Nanobody design against acyl-CoA-binding protein

The target was acyl-CoA-binding protein: MTTFEEAAQKVKEFTKKPSNDELLSLYGLYKQGTDGDCNISEPWAVQVEAKAKYNAWNALKGTSKEDAKAKYVALYEQLATKYA

The starting nanobody, numbered sequentially rather than by an antibody scheme, was: QVQLQESGGGLVQPGGSLRLSCAASGFSLWYYDMSWVRQAPGEGREWVSRITSILDSTYYADSVKGRFTIARDNVKNTLYLLMDSLKSDDTAVYYCAREKDDYDFTGEYDYWGQGTQVTVSS

Computed backbone of the complex, before any changes:
């Protein structure tokens, strides 16, 4: 079984870039697993990237750090079959 | 070993164009936010342009907006800066820089290239 820390490191090593939606999902789960519920102010709408990252993290509010880490690992394992 | 190697600089007349390249090795370029930063003689470093890892959003300093284009080729693991309508004020050493991996931009870079000289003069 891959640990959360191992999965995060291996994502950096993918030789092909995952889709934007896949990367936003990984980002949100990573932030929820490490920092817990989204605790930053909502970015302005014109800040497209910051807003997308905020939405991906904030949508996971209420998910425990442990569950978010488990979901991150599961997503990594799916993506590794395509991008590793 | 993480390395960044710039190329494509040179001497060009005002109004001319250049394409700078930054070849990355030892890491996957797509994962990191990347910037071009320049330094004119006797001056501090000036941020020029940035491309983000997730959405490939691009940002430019006001001094180059509309004239420069940052691009990334993930297959070649190479970052580019396309420079048009060059002016004497653009004369500088241009560096590519990798942002630290902390998901929040703080203006900190953990790796820099050696730089490539751009000189704009008649």
């Amino acid at each position: 079984m891959t640990t959360f820390e191992e999965a995060a490191q291996k994502v950096k090593e993918f030789t092909k870039k995952p889709s934007n939606d896949e990367l936003l999902s990984l980002y949100g789960l990573y932030k929820q697993g490490t920092d817990g519920d989204c605790n930053i102010s909502e970015p302005w709408a014109v800040q497209v990237e910051a807003k997308a990252k905020y939405n991906a993290w904030n949508a996971l509010k209420g998910t425990s750090k442990e569950d978010a880490k488990a979901k991150y690992v599961a997503l990594y394992e799916q993506l590794a079959t395509k991008y590793a | 070993q993480v390395q960044l190697q710039e190329s494509g600089g040179g001497l060009v007349q005002p109004g001319g164009s250049l394409r700078l390249s930054c070849a990355a090795s030892g890491f996957s370029l797509w994962y990191y936010d990347m910037s071009w930063v320049r330094q004119a003689p006797g001056e501090g470093r000036e941020w020029v342009s940035r491309i983000t890892s997730i959405l490939d959003s691009t940002y430019y300093a006001d001094s180059v907006k509309g004239r420069f284009t940052i691009a990334r080729d993930n297959v070649k693991n190479t970052l580019y800066l396309l420079m048009d309508s060059l002016k004497s004020d653009d004369t500088a050493v241009y560096y590519c820089a990798r942002e630290k991996d902390d998901y929040d931009f703080t203006g900190e870079y953990d790796y820099w290239g050696q730089g490539t000289q751009v000189t704009v003069s008649s």

Every structure and binding outcome described here was computed, not measured.

Round 1 applied Ser53Tyr + Ser57Thr to the binder's CDR2. Ser53 had hydrogen-bonded through its backbone to target Lys17, and Ser57 had bonded to target Glu49. Predicted affinity was higher, and this design became the incumbent. Tyr53 kept the backbone bond and reached target Leu23, while Thr57 rested against Glu49. Nearby bonds shifted, with binder Tyr59 now bonding to Glu49 and the backbone of binder Leu55 to target Asn20. Covering the hydrophobic Leu23 plausibly helped, though this round did not separate the edits.

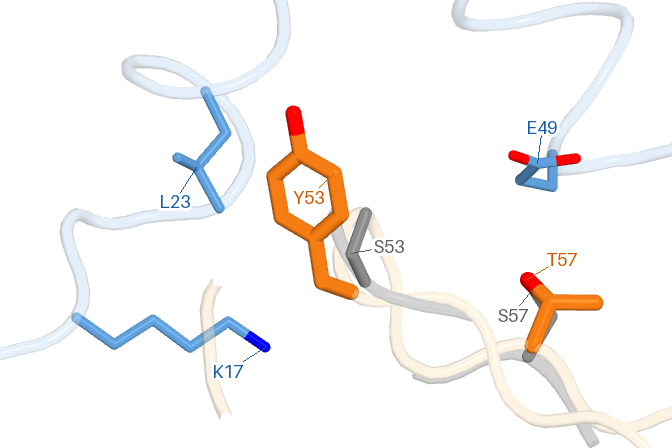
Ser53Tyr + Ser57Thr, with old side chains in gray, new ones in orange, and target Lys17, Leu23 and Glu49 in blue. Only one of the repeated predictions is pictured each time, with dashes for its possible hydrogen bonds; the discussion ignores those that don't recur across predictions.

Round 2 tried Thr52Val + Tyr53Val, where Thr52 had touched target Glu49 and Tyr53 had met target Lys17 and Leu23. The pair gave lower predicted affinity. Val52 still touched Glu49 and Val53 kept the backbone bond to Lys17, but it fell short of Leu23. The shorter reach may explain the result, as may the missing hydroxyl at position 52.

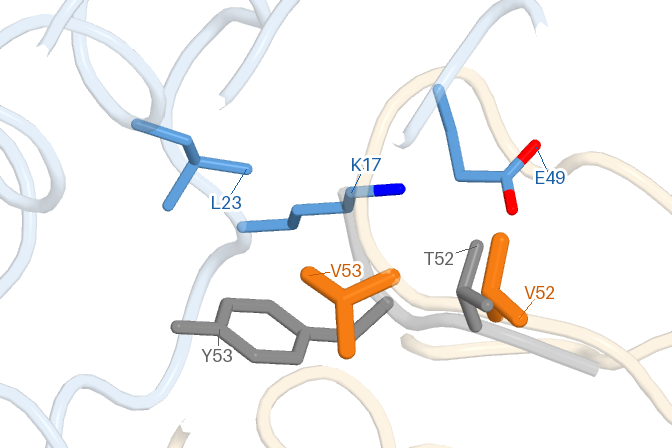
Thr52Val + Tyr53Val beside target Lys17, Leu23 and Glu49.

Round 3 made Trp30Gln + Tyr31Trp in CDR1. Trp30 had hydrogen-bonded to the backbone of target Phe14 and lain against Lys17, Pro18 and Leu23, while Tyr31 had touched target Val11 and Lys12. Predicted affinity came out lower. Gln30 retained only Lys17, and Trp31 spread onto Phe14, Pro18 and Leu23. An indole one position along apparently could not replace the original ring and its hydrogen bond.

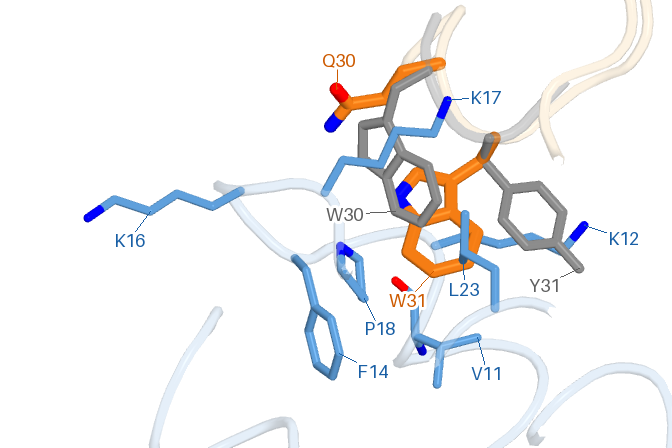
Trp30Gln + Tyr31Trp with target Val11, Lys12, Phe14, Lys17, Pro18 and Leu23.

Round 4 combined Leu55Asn + Tyr59Lys + Asp101Glu. On the target, Leu55 had contacted Asn20, Val48 and Glu49, Tyr59 had bonded to Glu49, and Asp101 had formed a salt bridge with Lys12. Predicted affinity was far lower. Asn55 bonded to Asn20 but left Val48 and Glu49, Lys59 found no stable partner, and Glu101 preserved the bridge. Lost nonpolar contact at position 55 was a likely contributor.

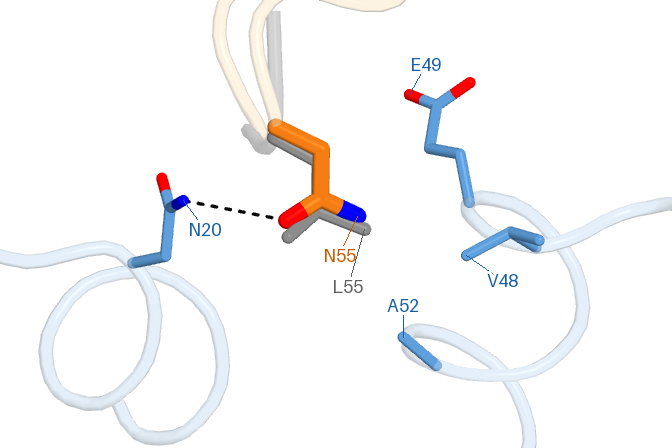
Leu55Asn among target Asn20, Val48, Glu49 and Ala52.

In round 5, Leu55His alone replaced the leucine lying against target Asn20, Val48 and Glu49. The result was a much lower predicted affinity. His55 touched target Asn20 and Leu24 and bonded to Glu49, but missed Val48, and binder Tyr59 lost its own bond to Glu49. This spot seemed to suit an aliphatic side chain better than a polar ring.

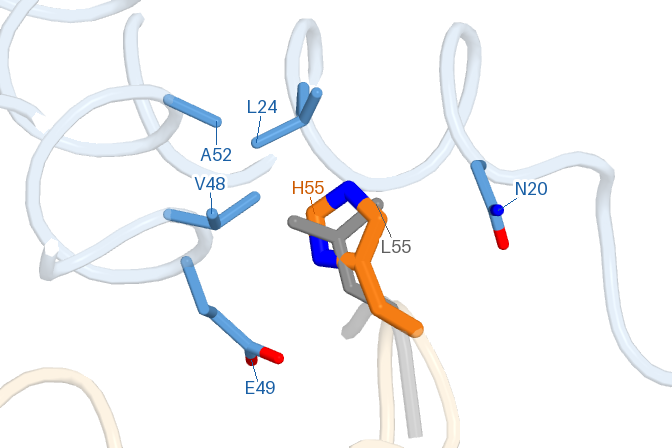
Leu55His with target Asn20, Leu24, Val48 and Glu49.

Round 6 tested Tyr53Leu, exchanging the ring that had covered target Leu23. Predicted affinity was lower than the incumbent's. Leu53 held the backbone bond to target Lys17 but, like serine and valine, did not reach Leu23, and neighbouring hydrogen bonds largely returned to their starting pattern. Hydrophobicity alone appeared insufficient without tyrosine's length and shape.

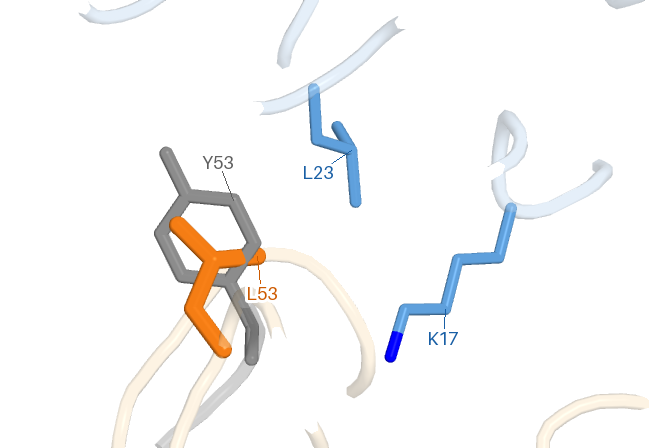
Tyr53Leu next to target Lys17 and Leu23.

Round 7 paired Trp30Tyr + Ile54Phe. Trp30 had sat along the target loop from Phe14 to Pro18, and Ile54 against the target's helical Leu23 and Leu24. Predicted affinity fell far lower. The binder could not be placed reliably, so no new contacts could be read. A weaker fit at position 30 and crowding at 54 were possible causes.

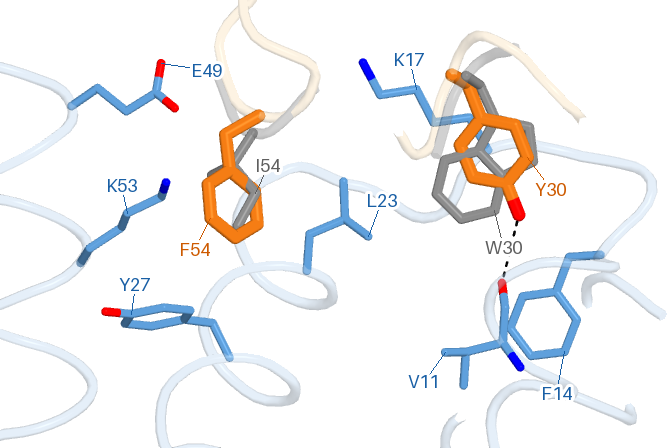
Trp30Tyr + Ile54Phe with target Phe14, Lys17, Leu23 and Tyr27.

Round 8 introduced Tyr31Asp + Thr52Pro + Tyr59His. Tyr31 had touched target Val11 and Lys12, and the other two had met target Glu49. This design was much lower in predicted affinity. Asp31 held only Lys12, Pro52 stayed on Glu49, and His59 merely grazed it. Binder Trp30 lost its hold on target Phe14, Pro18 and Leu23, which perhaps outweighed a new salt bridge from binder Arg50 to Glu49.

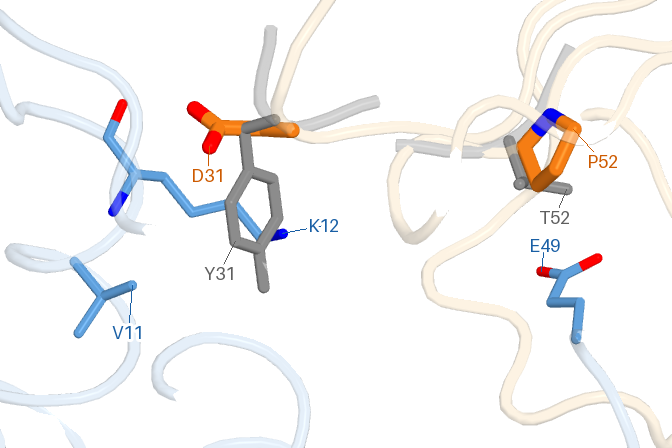
Tyr31Asp + Thr52Pro near target Val11, Lys12 and Glu49.

Round 9 made Tyr31Ile + Tyr103Val. Tyr31 had lain on target Val11 and Lys12, while Tyr103 in CDR3 had touched target Tyr27 and Tyr30 and bonded through its backbone to target Lys53. Predicted affinity was lower by a wide margin. Ile31 kept just Lys12, and Val103 met target Tyr27 and Lys31 but lost Tyr30 and the backbone bond. Both branched side chains may have been too short.

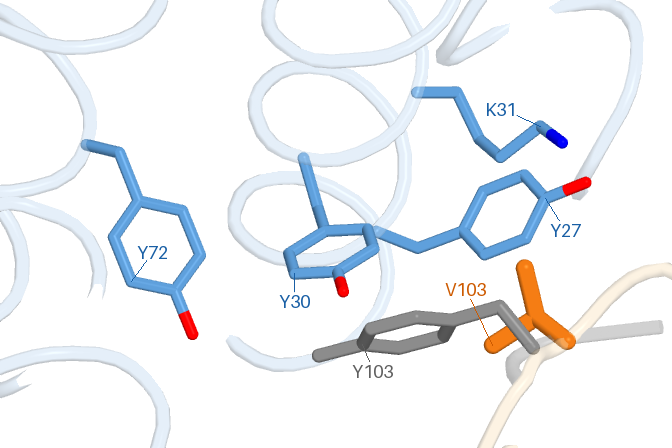
Tyr103Val with target Tyr27, Tyr30, Lys31 and Tyr72.

Round 10 applied Trp30Phe to the residue that had bonded to target Phe14 and covered Lys17, Pro18 and Leu23. A lower predicted affinity followed. Phe30 lay against target Thr15, Lys16 and Lys17 instead. Phenylalanine is smaller and lacks the indole NH, which probably cost it both the reach to Leu23 and the hydrogen bond.

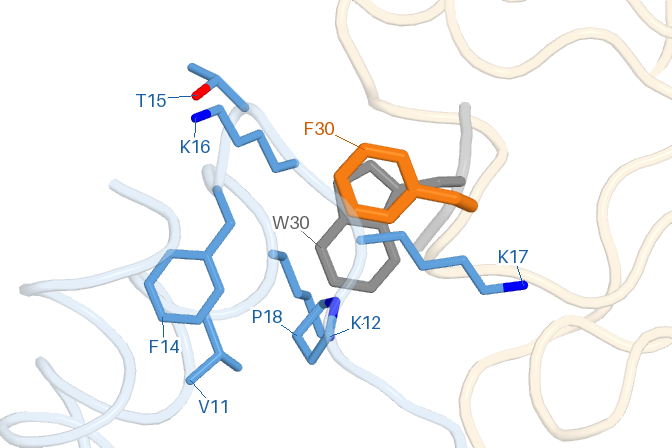
Trp30Phe along target Phe14, Thr15, Lys16, Lys17 and Pro18.

In round 11, Tyr31Gln replaced the ring resting on target Val11 and Lys12. Predicted affinity ended far lower. Gln31 kept both contacts and added a backbone bond to Lys12, but binder Trp30 lost target Phe14 and Leu23, and binder Leu55 lost target Val48. The harm therefore looked indirect, with Trp30 displaced much as in round 8.

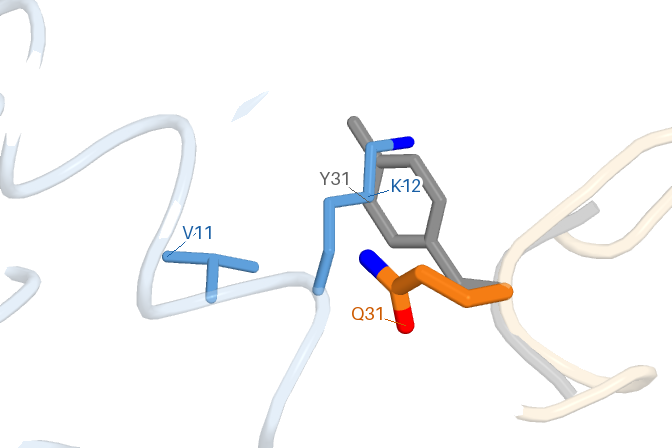
Tyr31Gln beside target Val11 and Lys12.

Round 12 tried Ser28Arg, at a CDR1 serine that had only brushed target Lys12 and Phe14. Predicted affinity was higher, and the edit joined the incumbent. Arg28 lay against target Glu13 and Thr15, although binder Tyr31 left target Val11 and binder Tyr103 lost its backbone bond. The longer side chain probably added useful surface contact. Its charge might also suit Glu13, but no salt bridge was seen.

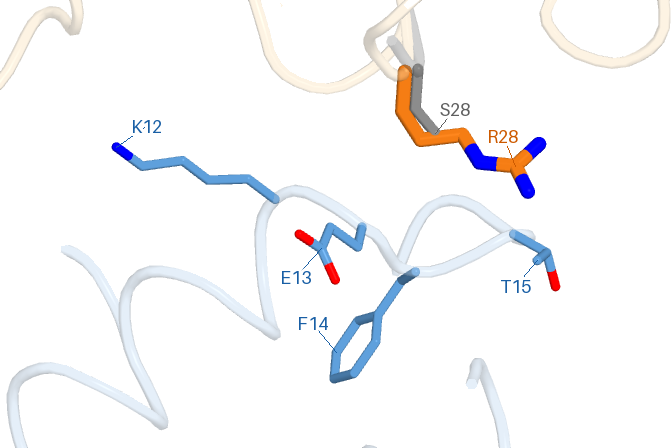
Ser28Arg with target Lys12, Glu13, Phe14 and Thr15.

Round 13 made Leu55Gly, where leucine had contacted target Asn20, Val48 and Glu49. Against the new incumbent, predicted affinity was lower. Gly55 retained the backbone bond to Asn20 and nothing else, suggesting that the leucine side chain contributed in its own right.

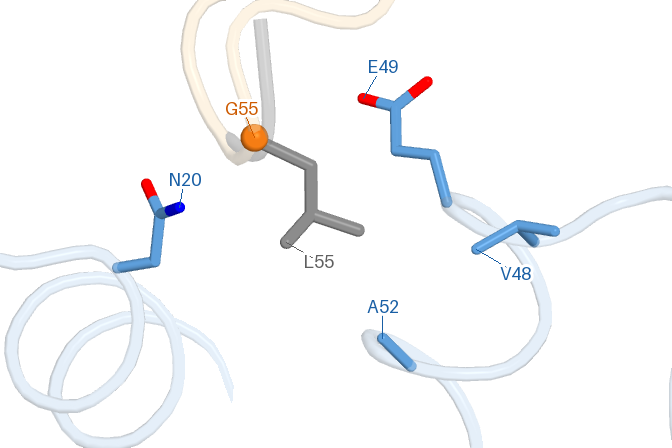
Leu55Gly among target Asn20, Val48, Glu49 and Ala52.

Round 14 reversed a charge with Asp33Arg, at an aspartate close to the similarly negative target Glu49. Predicted affinity moved lower. Arg33 ended up near the positive target Lys53, so the edit seemingly traded one repulsion for another while adding bulk.

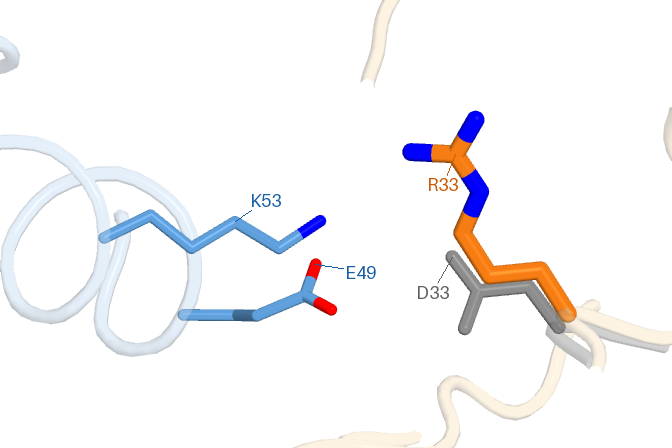
Asp33Arg near target Glu49 and Lys53.

Round 15 combined Tyr31Arg + Tyr59His + Tyr103Met. On the target, Tyr31 had touched Lys12, Tyr59 had by now only skimmed Glu49, and Tyr103 had rested on Tyr27 and Tyr30. The combination had higher predicted affinity and became the incumbent. Arg31 stayed on Lys12, His59 had no lasting contact, and Met103 kept both tyrosines while regaining the backbone bond to target Lys53. Binder Asp104 gained a hydrogen bond to Tyr27 and a salt bridge with Lys53. Flexible methionine may have let CDR3 settle closer, though no edit was tested alone.

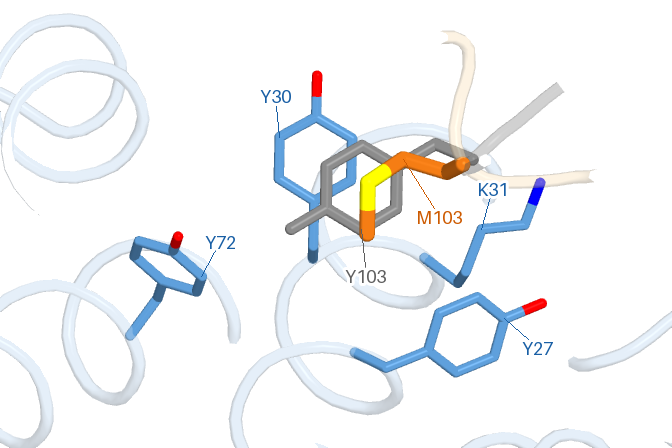
Tyr103Met with target Tyr27, Tyr30, Lys31 and Tyr72.

Round 16 applied Trp30Tyr + Tyr53Gly + Leu55Gly. Trp30 had bonded to target Phe14 and shared target Lys17 and Leu23 with Tyr53, while Leu55 had met target Asn20, Val48 and Glu49. Predicted affinity was far lower. No dependable binding arrangement emerged, leaving no contacts to interpret. Shrinking three interface side chains at once presumably removed too much support.

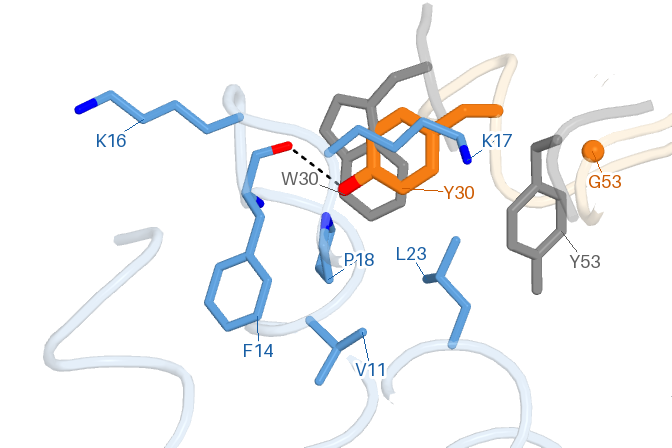
Trp30Tyr + Tyr53Gly with target Phe14, Lys17, Pro18 and Leu23.

Round 17 made Tyr53Ser + Met103Tyr, where Tyr53 had covered target Leu23 and Met103 had met target Tyr27, Tyr30 and Lys53. Returning to these starting residues left predicted affinity much lower. Ser53 bonded to target Glu49 but gave up Leu23. Tyr103 touched both tyrosines and target Lys31, yet lacked the backbone bond, and binder Asp104 lost its links to Tyr27 and Lys53. Either set of losses could have mattered.

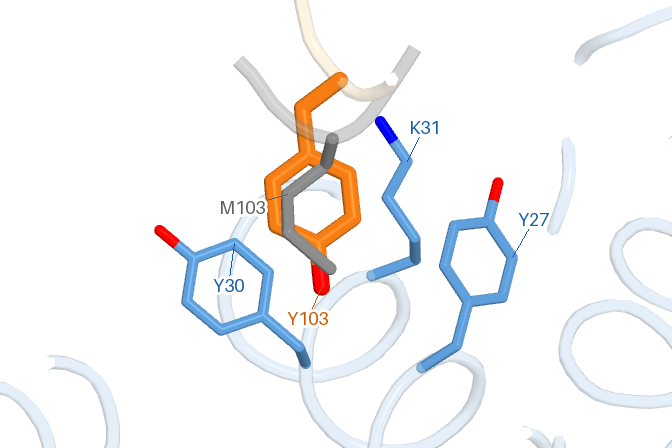
Met103Tyr beside target Tyr27, Tyr30 and Lys31.

Round 18 tested Thr52Asn + Asp104Tyr. Thr52 had touched target Glu49, and Asp104 had bonded to target Tyr27 and paired with target Lys31 and Lys53. Predicted affinity proved lower. Asn52 remained on Glu49, while Tyr104 lay against target Ile40 and Ala50. That nonpolar contact probably did not repay the lost salt bridges.

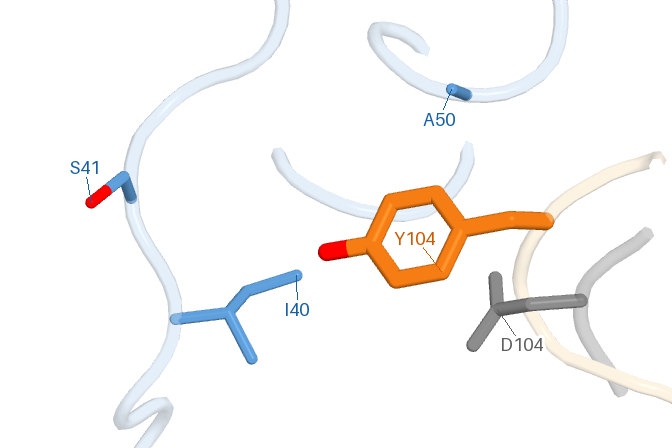
Asp104Tyr, with the old binder laid onto the new pose, near target Ile40, Ser41 and Ala50.

Round 19 introduced Thr52Lys + Ile54Thr + Met103Glu. On the target, Thr52 had touched Glu49, Ile54 had covered Leu23, Leu24 and Tyr27, and Met103 had lain on Tyr27 and Tyr30. The outcome was lower predicted affinity. Lys52 touched Glu49 without a salt bridge, and Thr54 met only target Leu24 and Lys53. Glu103 paired with target Lys31 but approached the negative Asp35 and left both tyrosines. Polar replacements at 54 and 103 likely sacrificed too much hydrophobic contact.

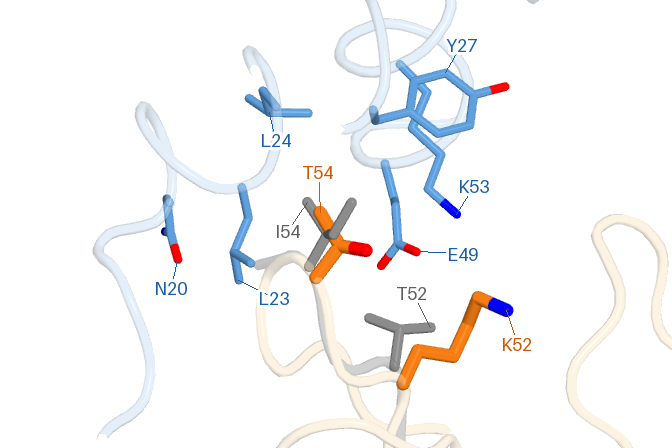
Thr52Lys + Ile54Thr with target Leu23, Leu24, Tyr27, Glu49 and Lys53.

The best design was the incumbent from round 15, carrying Ser28Arg + Tyr31Arg + Ser53Tyr + Ser57Thr + Tyr59His + Tyr103Met. Its predicted affinity was far higher than the starting nanobody's, and its interface was modelled with confidence. Its sequence was: QVQLQESGGGLVQPGGSLRLSCAASGFRLWRYDMSWVRQAPGEGREWVSRITYILDTTHYADSVKGRFTIARDNVKNTLYLLMDSLKSDDTAVYYCAREKDDMDFTGEYDYWGQGTQVTVSS

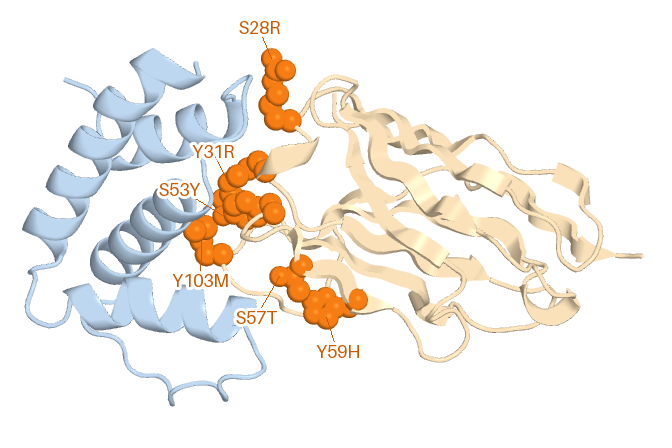
The whole final complex, with the target pale blue, the binder pale orange and side chains that differ from the start as orange spheres.

Overall, the predictions favored a binder that surrounded target Leu23 with large nonpolar side chains. Single edits supported tryptophan at binder position 30, which also bonded to the backbone of target Phe14, tyrosine at 53, and leucine at 55 against nearby target Val48. Combined edits pointed less firmly to isoleucine at 54 and to methionine at 103 against target Tyr27 and Tyr30.

Around that core, the favored design had a long arginine at 28 reaching target Glu13 and Thr15, and aspartates facing the target's lysines: Asp56 at Lys17, Asp101 at Lys12, and Asp104 at Lys31 and Lys53. Binder position 31 accommodated tyrosine or, alongside other edits, arginine, both of which left Trp30 in place. The predictions argued against smaller residues at 30 and 53, polar residues or glycine at 55, glutamine at 31 and arginine at 33, and against gaining a hydrogen bond or salt bridge at the expense of the hydrophobic core.